The target is a WapI family immunity protein from Pseudomonadota; the chain used here may be a single domain of it. Immunity proteins typically protect bacteria from toxins made by their own kind.

Target sequence: MPSFSLGSSETEKVAVTVRNYERAATGDYHDDNWLSVRVEVSAGAFSGKFDAAFLTEDFVGFREQLGALYDSLKGEANFATLEEQLSIRVVGDGRGGLTVTGEAIDQPSIGNKLAFAFAFDQTSLAPVLRELDEITSSFPIRGA

The binder is a nanobody of 112 residues. Both chains are numbered sequentially, so nanobody positions do not follow an antibody numbering scheme.

Starting nanobody: EVQLVESGGGLVQAGGSLRLSCVASGITLSLFSTAWYRQPPGNERDWVATILNDVTHYADSVKGRFTVSRDNAKNTLYLQMNSLEPEDTATYYCWDRSNAIWGQGTLVTVSS

Predicted complex (target, then binder):
């Protein structure tokens, strides 16, 4: 099961593992593009993991933005999900330092929220880009 | 700052037409993916239409009646709604994936 991980240590890390499409393709573009995922967050003394559903577009969009950030060292990349269960914002300082901030909610609407923040190194983005390439090639946008 | 602003909602009789606009400011609308969603009263947001890399996709319930389009010069996403039905009554939102931002919404009420 392909996954991407952003982390500076075992206690400062966010990871998303993709299991499968939620359903067999029916020809409904939006419904056909839900992915079953596992989210894991370590934020110092706090950690959590939960299952969620994200869209294929969420991963493709994040890969494009991170690629641009990797090349330019400046700007930001956002991973945001329709049901707002995970947000990740990566901001470059133009000199190779990155700041990762985000929030995870373990259940839609009534879930517990875990906010996280940590530093990350631009040279560590290359593995993340390869991980996202594996996700997007294994689970392409259907009907695109 | 950065925002999306929907407009063009209102009260219309069944069978009528409306054109919604979503104007972006502080950002350029994403060429990757922008979409319209709607929230009927007392219900969750439902997907309506997406432009993905200039290819349009529609929910079955609006296919043939609604058209999504984009004007890059005006930094605006449009939703042309024809043959409106009472079931189309909702607050309509635009969503820009790259900037992770929703608009504030515009209310469409379709009377029978």
């Amino acid at each position: 099961m392909p996954s991407f991980s952003l982390g500076s240590s075992e206690t400062e890390k966010v990871a998303v593992t993709v299991r499968n499409y939620e359903r067999a393709a029916t020809g409904d573009y939006h419904d056909d593009n839900w992915l079953s995922v596992r989210v894991e967050v370590s934020a110092g003394a706090f950690s959590g993991k939960f299952d969620a559903a994200f869209l294929t577009e969420d991963f493709v969009g994040f890969r494009e933005q991170l690629g641009a950030l990797y090349d330019s060292l400046k700007g930001e990349a956002n991973f945001a999900t329709l049901e707002e269960q995970l947000s990740i914002r990566v901001v470059g300082d133009g000199r190779g330092g990155l700041t990762v901030t985000g929030e995870a909610i373990d259940q839609p609407s009534i879930g517990n929220k875990l906010a996280f923040a940590f530093a990350f190194d631009q040279t560590s983005l290359a593995p993340v880009l390869r991980e996202l390439d594996e996700i997007t090639s294994s689970f392409p946008i259907r009907g695109a | 700052e950065v925002q999306l602003v929907e407009s063009g909602g209102g009260l219309v009789q069944a069978g009528g037409s409306l054109r919604l606009s979503c104007v972006a400011s502080g950002i350029t609308l994403s060429l990757f993916s922008t979409a319209w969603y709607r929230q009927p009263p007392g219900n969750e947001r439902d997907w309506v239409a997406t432009i993905l890399n200039d290819v349009t996709h529609y929910a079955d319930s609006v296919k043939g009646r609604f058209t999504v389009s984009r004007d890059n010069a005006k930094n605006t996403l449009y939703l042309q709604m024809n043959s409106l039905e009472p079931e189309d009554t909702a607050t309509y939102y635009c969503w820009d994936r790259s900037n992770a931002i929703w608009g504030q919404g515009t209310l469409v009420t379709v009377s029978s």

The site on the target is mixed in character. Helices supply Tyr29, His30, Glu57, Asp58, Val60, Gly61, Glu64 and Gln65; strands and loops add Asn78, Ala80, Leu82, Ile141, Gly143 and Ala144. Acidic groups therefore sit beside small greasy patches and one exposed aromatic ring, Tyr29.

In the starting model, the nanobody's CDR1 places Phe32 against the target's Glu57, Val60, Gly61 and Glu64, while Ser33 hydrogen-bonds to Glu57. From CDR2, Leu52 packs on Glu57 and Ile141, and His57 on Tyr29. In CDR3, Arg97 forms salt bridges with Glu57 and Asp58. Framework residues Tyr37, Trp47 and Trp102 line the edge near His30, Tyr29 and Leu82.

All structures and binding outcomes here are computed, the latter from a model's own scoring of the interface; nothing is measured. Each design is compared with the working design, the best so far.

## Design 1: H57A

H57A, in CDR2, is predicted to be strongly deleterious, and the working design stays as it is. His57 packs on the target's Tyr29. With alanine, the model no longer settles on a trustworthy placement, so new contacts cannot be read. A likely reason is the loss of the aromatic ring that faces Tyr29, since alanine offers only a methyl group.

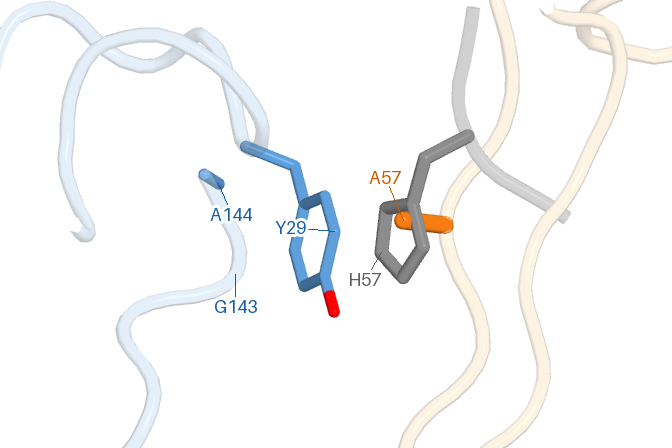
H57A in close-up, with the old side chain gray, the new one orange, and the target's Tyr29, Gly143 and Ala144 blue. Here and below, any dashes link polar atoms that lie close in one sampled model; the discussion ignores those that don't recur across predictions.

## Design 2: S98K and A100L

This design pairs two CDR3 substitutions, S98K and A100L. Together they underperform in silico by a wide margin and are not kept. Ser98 makes only slight contact with the target's Gln65 and Asn78, and Ala100 only grazes Asn78 and Ala80. Both new side chains are much larger, and the predicted complex loses its definition. Crowding is a plausible cause, but the pair does not show which substitution does the harm.

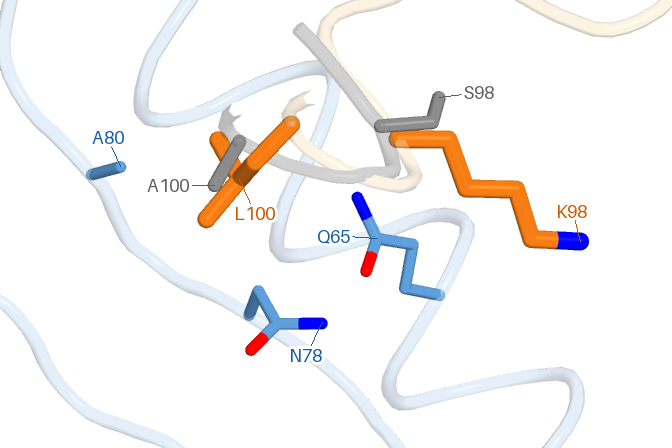
S98K and A100L in close-up, with the target's Gln65, Asn78 and Ala80.

## Design 3: S33R and R97N

S33R in CDR1 is combined with R97N in CDR3, and the pair is predicted to be strongly deleterious. The working design is unchanged. Ser33 hydrogen-bonds to the target's Glu57, while Arg97 packs on Glu57 and forms salt bridges with Glu57 and Asp58. Neither replacement can be placed with confidence. Arginine is far bulkier than serine and may not fit at position 33, but the two effects cannot be separated here.

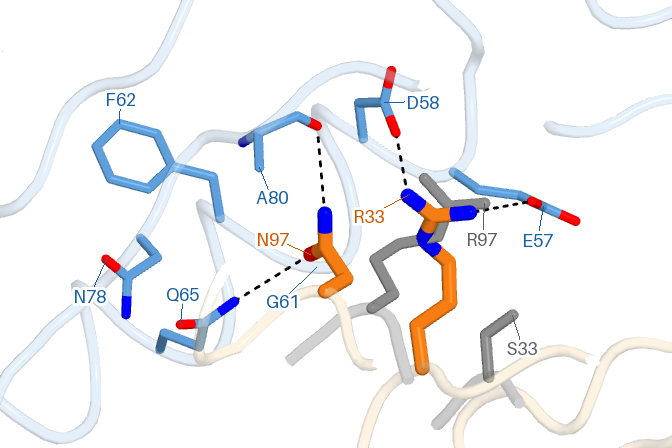
S33R and R97N in close-up, with target residues including Glu57, Asp58, Gly61 and Gln65.

## Design 4: L31T and R97Q

L31T in CDR1 and R97Q in CDR3 outperform the working design in silico, and both are carried forward. Residue 31 has no steady contact with the target before or after. At position 97, the salt bridges to Glu57 and Asp58 disappear; glutamine only lightly touches Glu57, Asp58, Gly61 and Gln65. Elsewhere, Leu52 gains packing on Tyr29, and Phe32 loses its packing on Glu64. The contacts do not explain the gain, which arrives despite the loss of two opposite-charge pairings, and it belongs to the pair rather than to either substitution.

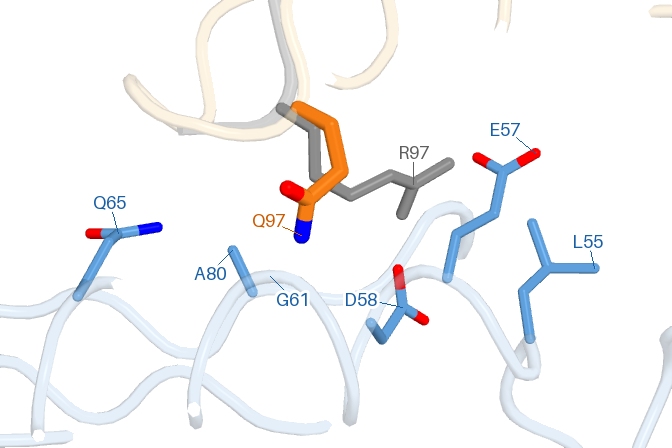
R97Q in close-up, with target residues including Glu57, Asp58, Gly61 and Gln65.

## Design 5: T50S and S98V

T50S in CDR2 and S98V in CDR3 are predicted to be deleterious together, so neither is kept. Thr50 packs on the target's Tyr29, a contact that serine, one methyl group smaller, does not hold. Ser98 forms a hydrogen bond to Gln65 through its backbone; Val98 packs on Gln65 instead, and that bond is gone. Either loss could account for the decline, and the design does not tell them apart.

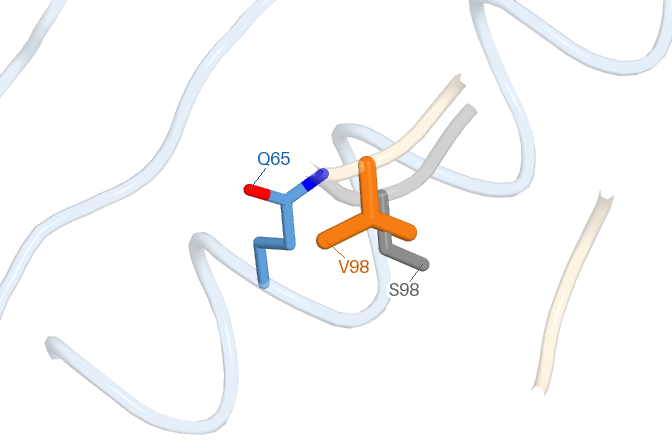
S98V in close-up, with the target's Gln65.

## Design 6: F32V and L52I

With F32V in CDR1 and L52I in CDR2, the design underperforms in silico by a wide margin and is set aside. Phe32 packs on the target's Glu57, Val60, Gly61 and Ile141. Leu52 covers Tyr29, Glu57, Ile141 and Ala144. Once both change, no reliable pose remains. Valine lacks the broad aromatic face of phenylalanine, whereas leucine and isoleucine are similar in size, so F32V is the likelier culprit, though this design cannot prove it.

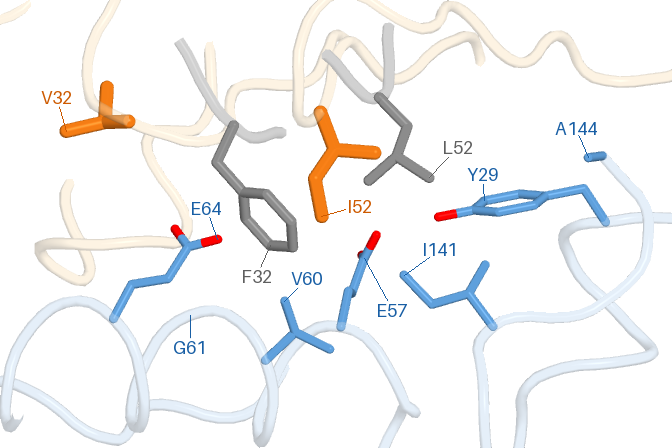
F32V and L52I in close-up, with target residues including Tyr29, Glu57, Val60, Gly61 and Ile141.

## Design 7: L52I and Q97Y

L52I returns, now beside Q97Y in CDR3, and the pair is predicted to be strongly deleterious. The working design still carries Leu52 and Gln97. Leu52 spans Tyr29, Glu57, Ile141 and Ala144 on the target, while Gln97 lightly touches Glu57, Asp58, Gly61 and Gln65. The model gives no dependable position for either new side chain. A bulky tyrosine may be hard to accommodate where glutamine rests so lightly, but the substitutions are not isolated.

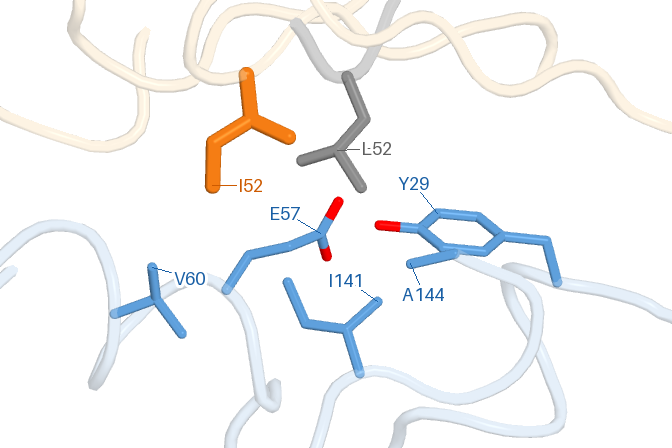
L52I in close-up, with target residues including Tyr29, Glu57, Ile141 and Ala144.

## Design 8: H57M and W95F

H57M in CDR2 and W95F in CDR3 together underperform in silico by a wide margin, and the working design stands. His57 packs on the target's Tyr29, and Trp95 packs on Leu82. The altered complex has no well-defined pose. Methionine is sizeable but not aromatic, and phenylalanine is smaller than tryptophan, so each could weaken its contact; their shares of the loss are unknown.

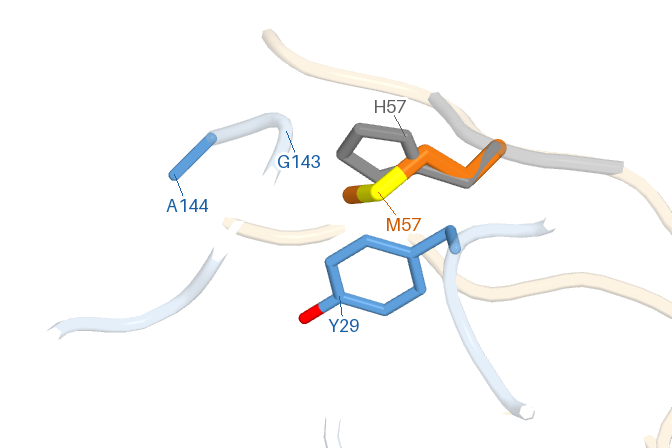
H57M laid onto the earlier design's pose, with the target's Tyr29, Gly143 and Ala144.

## Design 9: L52I and S98T

L52I in CDR2 and S98T in CDR3 are predicted to be beneficial together, and both enter the working design. Ile52 keeps its packing on the target's Tyr29 and Glu57 but gives up Ile141 and Ala144. Thr98 preserves the backbone hydrogen bond to Gln65 and adds side-chain packing on the same residue, perhaps through its extra methyl group. That addition may help, yet the credit remains shared.

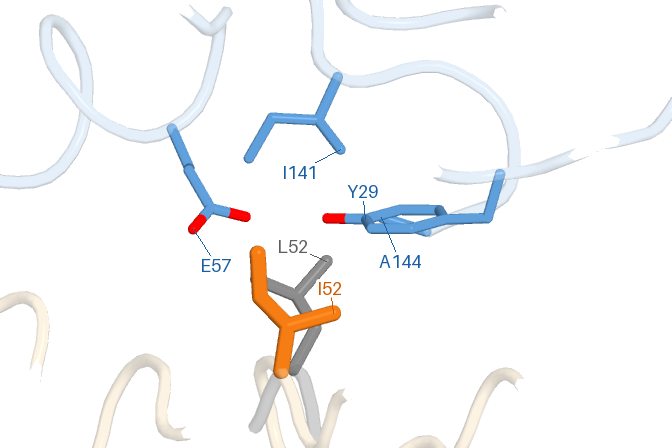
L52I in close-up, with the target's Tyr29, Glu57, Ile141 and Ala144.

## Design 10: Q97H

Q97H, a single CDR3 substitution, is predicted to be deleterious and is not adopted. Gln97 only brushes the target's Glu57, Asp58 and Gly61. His97 appears far busier: it packs on Glu57 and Asp58, and its side chain hydrogen-bonds to Asp58 and to the backbone of both residues. Meanwhile, Trp95 loses its packing on Leu82. That loss may offset the new contacts, although the model does not establish it as the cause.

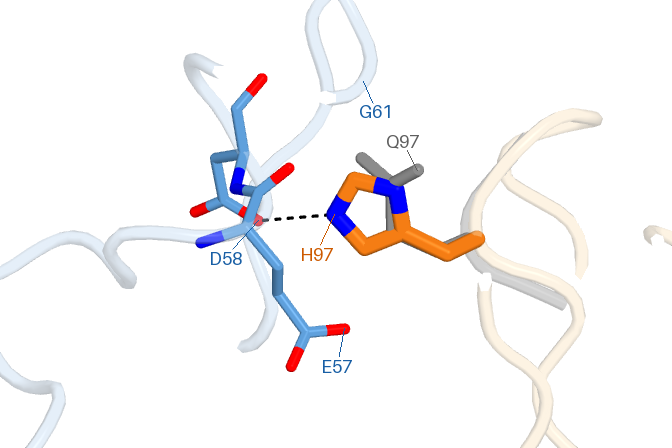
Q97H in close-up, with the target's Glu57, Asp58 and Gly61.

## Design 11: Q97R

Q97R restores the starting residue at this CDR3 position, and it underperforms the working design in silico. Glutamine stays. Arg97 packs on the target's Glu57 and Asp58 and forms salt bridges with both, replacing glutamine's light touch. As the charges are opposite, the contacts alone would suggest a gain. Trp95 again loses its packing on Leu82, which may be part of the cost.

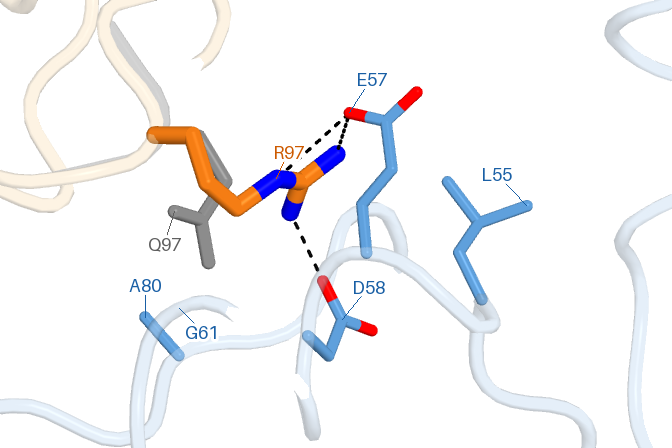
Q97R in close-up, with target residues including Glu57, Asp58 and Gly61.

## Design 12: F32W

F32W in CDR1 is predicted to be deleterious, leaving Phe32 in the working design. Phe32 packs on the target's Glu57, Val60 and Gly61. Trp32 keeps all three, adds Ile141, and gains a side-chain hydrogen bond to the backbone of Glu57. The listed contacts do not explain the decline; the larger ring system may simply fit less comfortably.

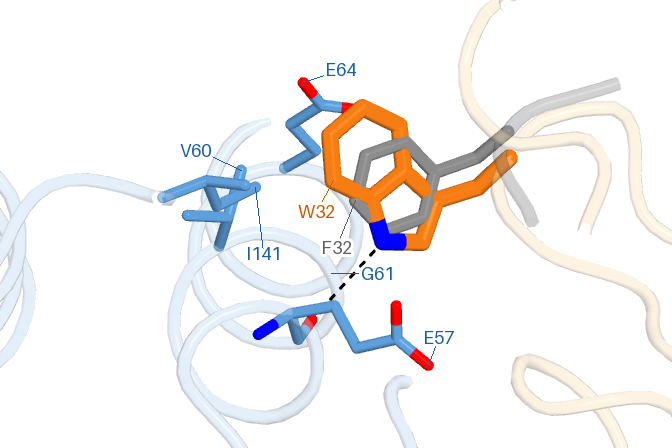
F32W in close-up, with target residues including Glu57, Val60, Gly61 and Ile141.

## Design 13: I52F and H57V

I52F and H57V, both in CDR2, are predicted to be strongly deleterious as a pair, and neither is retained. Ile52 packs on the target's Tyr29 and Glu57; Phe52 shifts to Ile141 and Ala144. His57 packs on Tyr29 and hydrogen-bonds to the backbone of Gly143, but Val57 retains only the packing. Valine's nonpolar side chain cannot make that hydrogen bond, a probable contributor alongside the displaced contacts at 52.

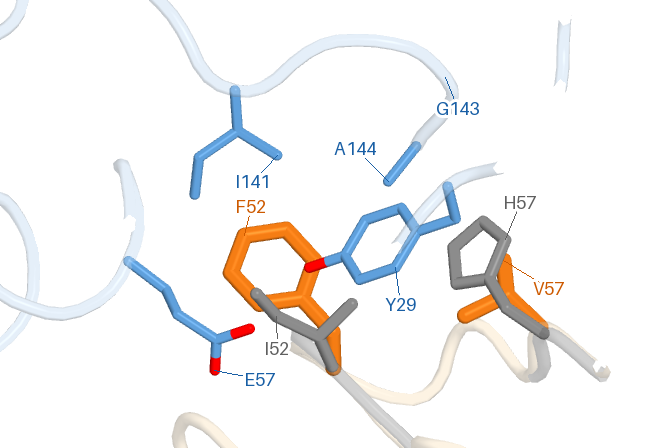
I52F and H57V in close-up, with the target's Tyr29, Glu57, Ile141, Gly143 and Ala144.

## Design 14: N53Y

N53Y in CDR2 outperforms the working design in silico and is carried forward. Asn53 has no steady contact with the target, whereas Tyr53 hydrogen-bonds to Glu64. His57 also gains packing on Gly143. Because this substitution stands alone, the predicted benefit can be assigned to it, and the longer side chain with its polar hydroxyl group plausibly accounts for the new bond.

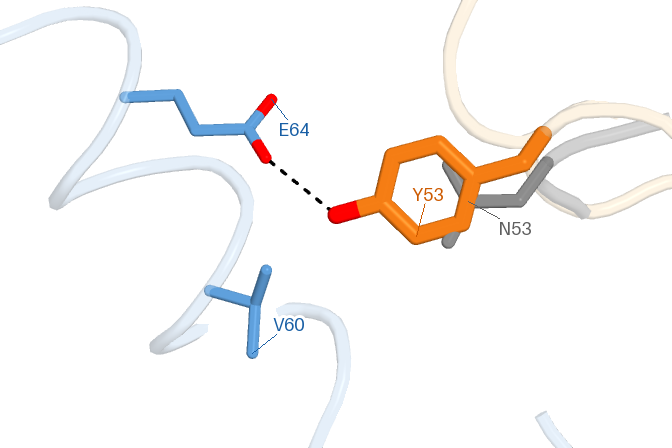
N53Y in close-up, with the target's Val60 and Glu64.

## Design 15: H57S

H57S in CDR2 is predicted to be deleterious, so His57 remains. His57 packs on the target's Tyr29 and Gly143 and hydrogen-bonds to the backbone of Gly143. Ser57 keeps only the packing on Tyr29. Val55 gains contact with Ala144, but Tyr37 loses its hydrogen bond to His30. Serine is polar, yet it is small and has no ring, which probably leaves it a poor substitute.

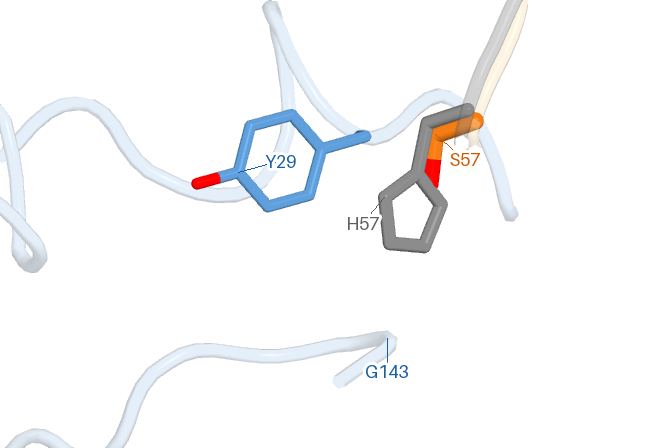
H57S in close-up, with the target's Tyr29 and Gly143.

## The resulting design

The overall best is the working design after N53Y. It combines L31T, L52I, N53Y, R97Q and S98T, and is predicted to be far better than the starting nanobody.

Final nanobody: EVQLVESGGGLVQAGGSLRLSCVASGITLSTFSTAWYRQPPGNERDWVATIIYDVTHYADSVKGRFTVSRDNAKNTLYLQMNSLEPEDTATYYCWDQTNAIWGQGTLVTVSS

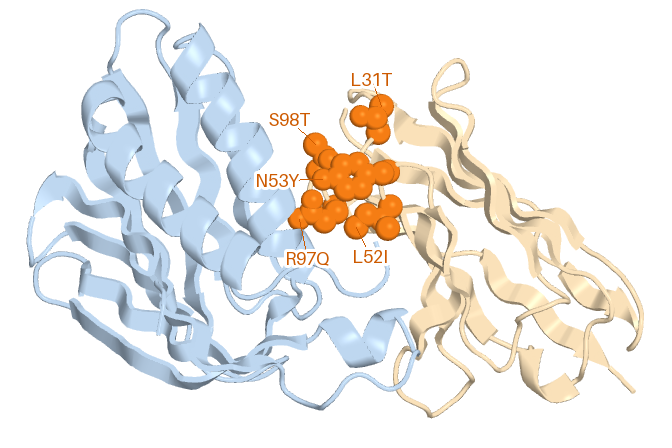
The whole final complex, with the target pale blue, the binder pale orange, and the side chains that differ from the start shown as orange spheres.

## What this target wants from a binder

The predictions favor histidine at binder position 57, where an aromatic, polar side chain meets the target's Tyr29 and Gly143. Alanine and serine each fare worse alone; methionine and valine also fail, but in company. Phenylalanine suits position 32, beside Glu57, Val60 and Gly61: tryptophan is worse alone, and valine fails within a pair.

Tyrosine at 53 has the clearest support among the gains, reaching Glu64 with a hydrogen bond. At 97, near Glu57 and Asp58, the predictions favor neutral glutamine over histidine or arginine, so matching acidic residues with positive charge is not a dependable rule here. Asparagine and tyrosine at 97 appear only in failing pairs.

Isoleucine at 52 and threonine at 98 improve the design together. Isoleucine's earlier failures came with other partners, so they do not condemn it; phenylalanine at 52 fails alongside H57V. At 98, a small side chain that keeps the backbone hydrogen bond to Gln65 looks suitable, while lysine and valine appear only in losing pairs.

More tentatively, it seems prudent to keep Ser33, Thr50, Trp95 and Ala100, whose replacements were tested only in losing combinations. Above all, added contacts are not proof of a better binder: several substitutions here gain them and still rank lower.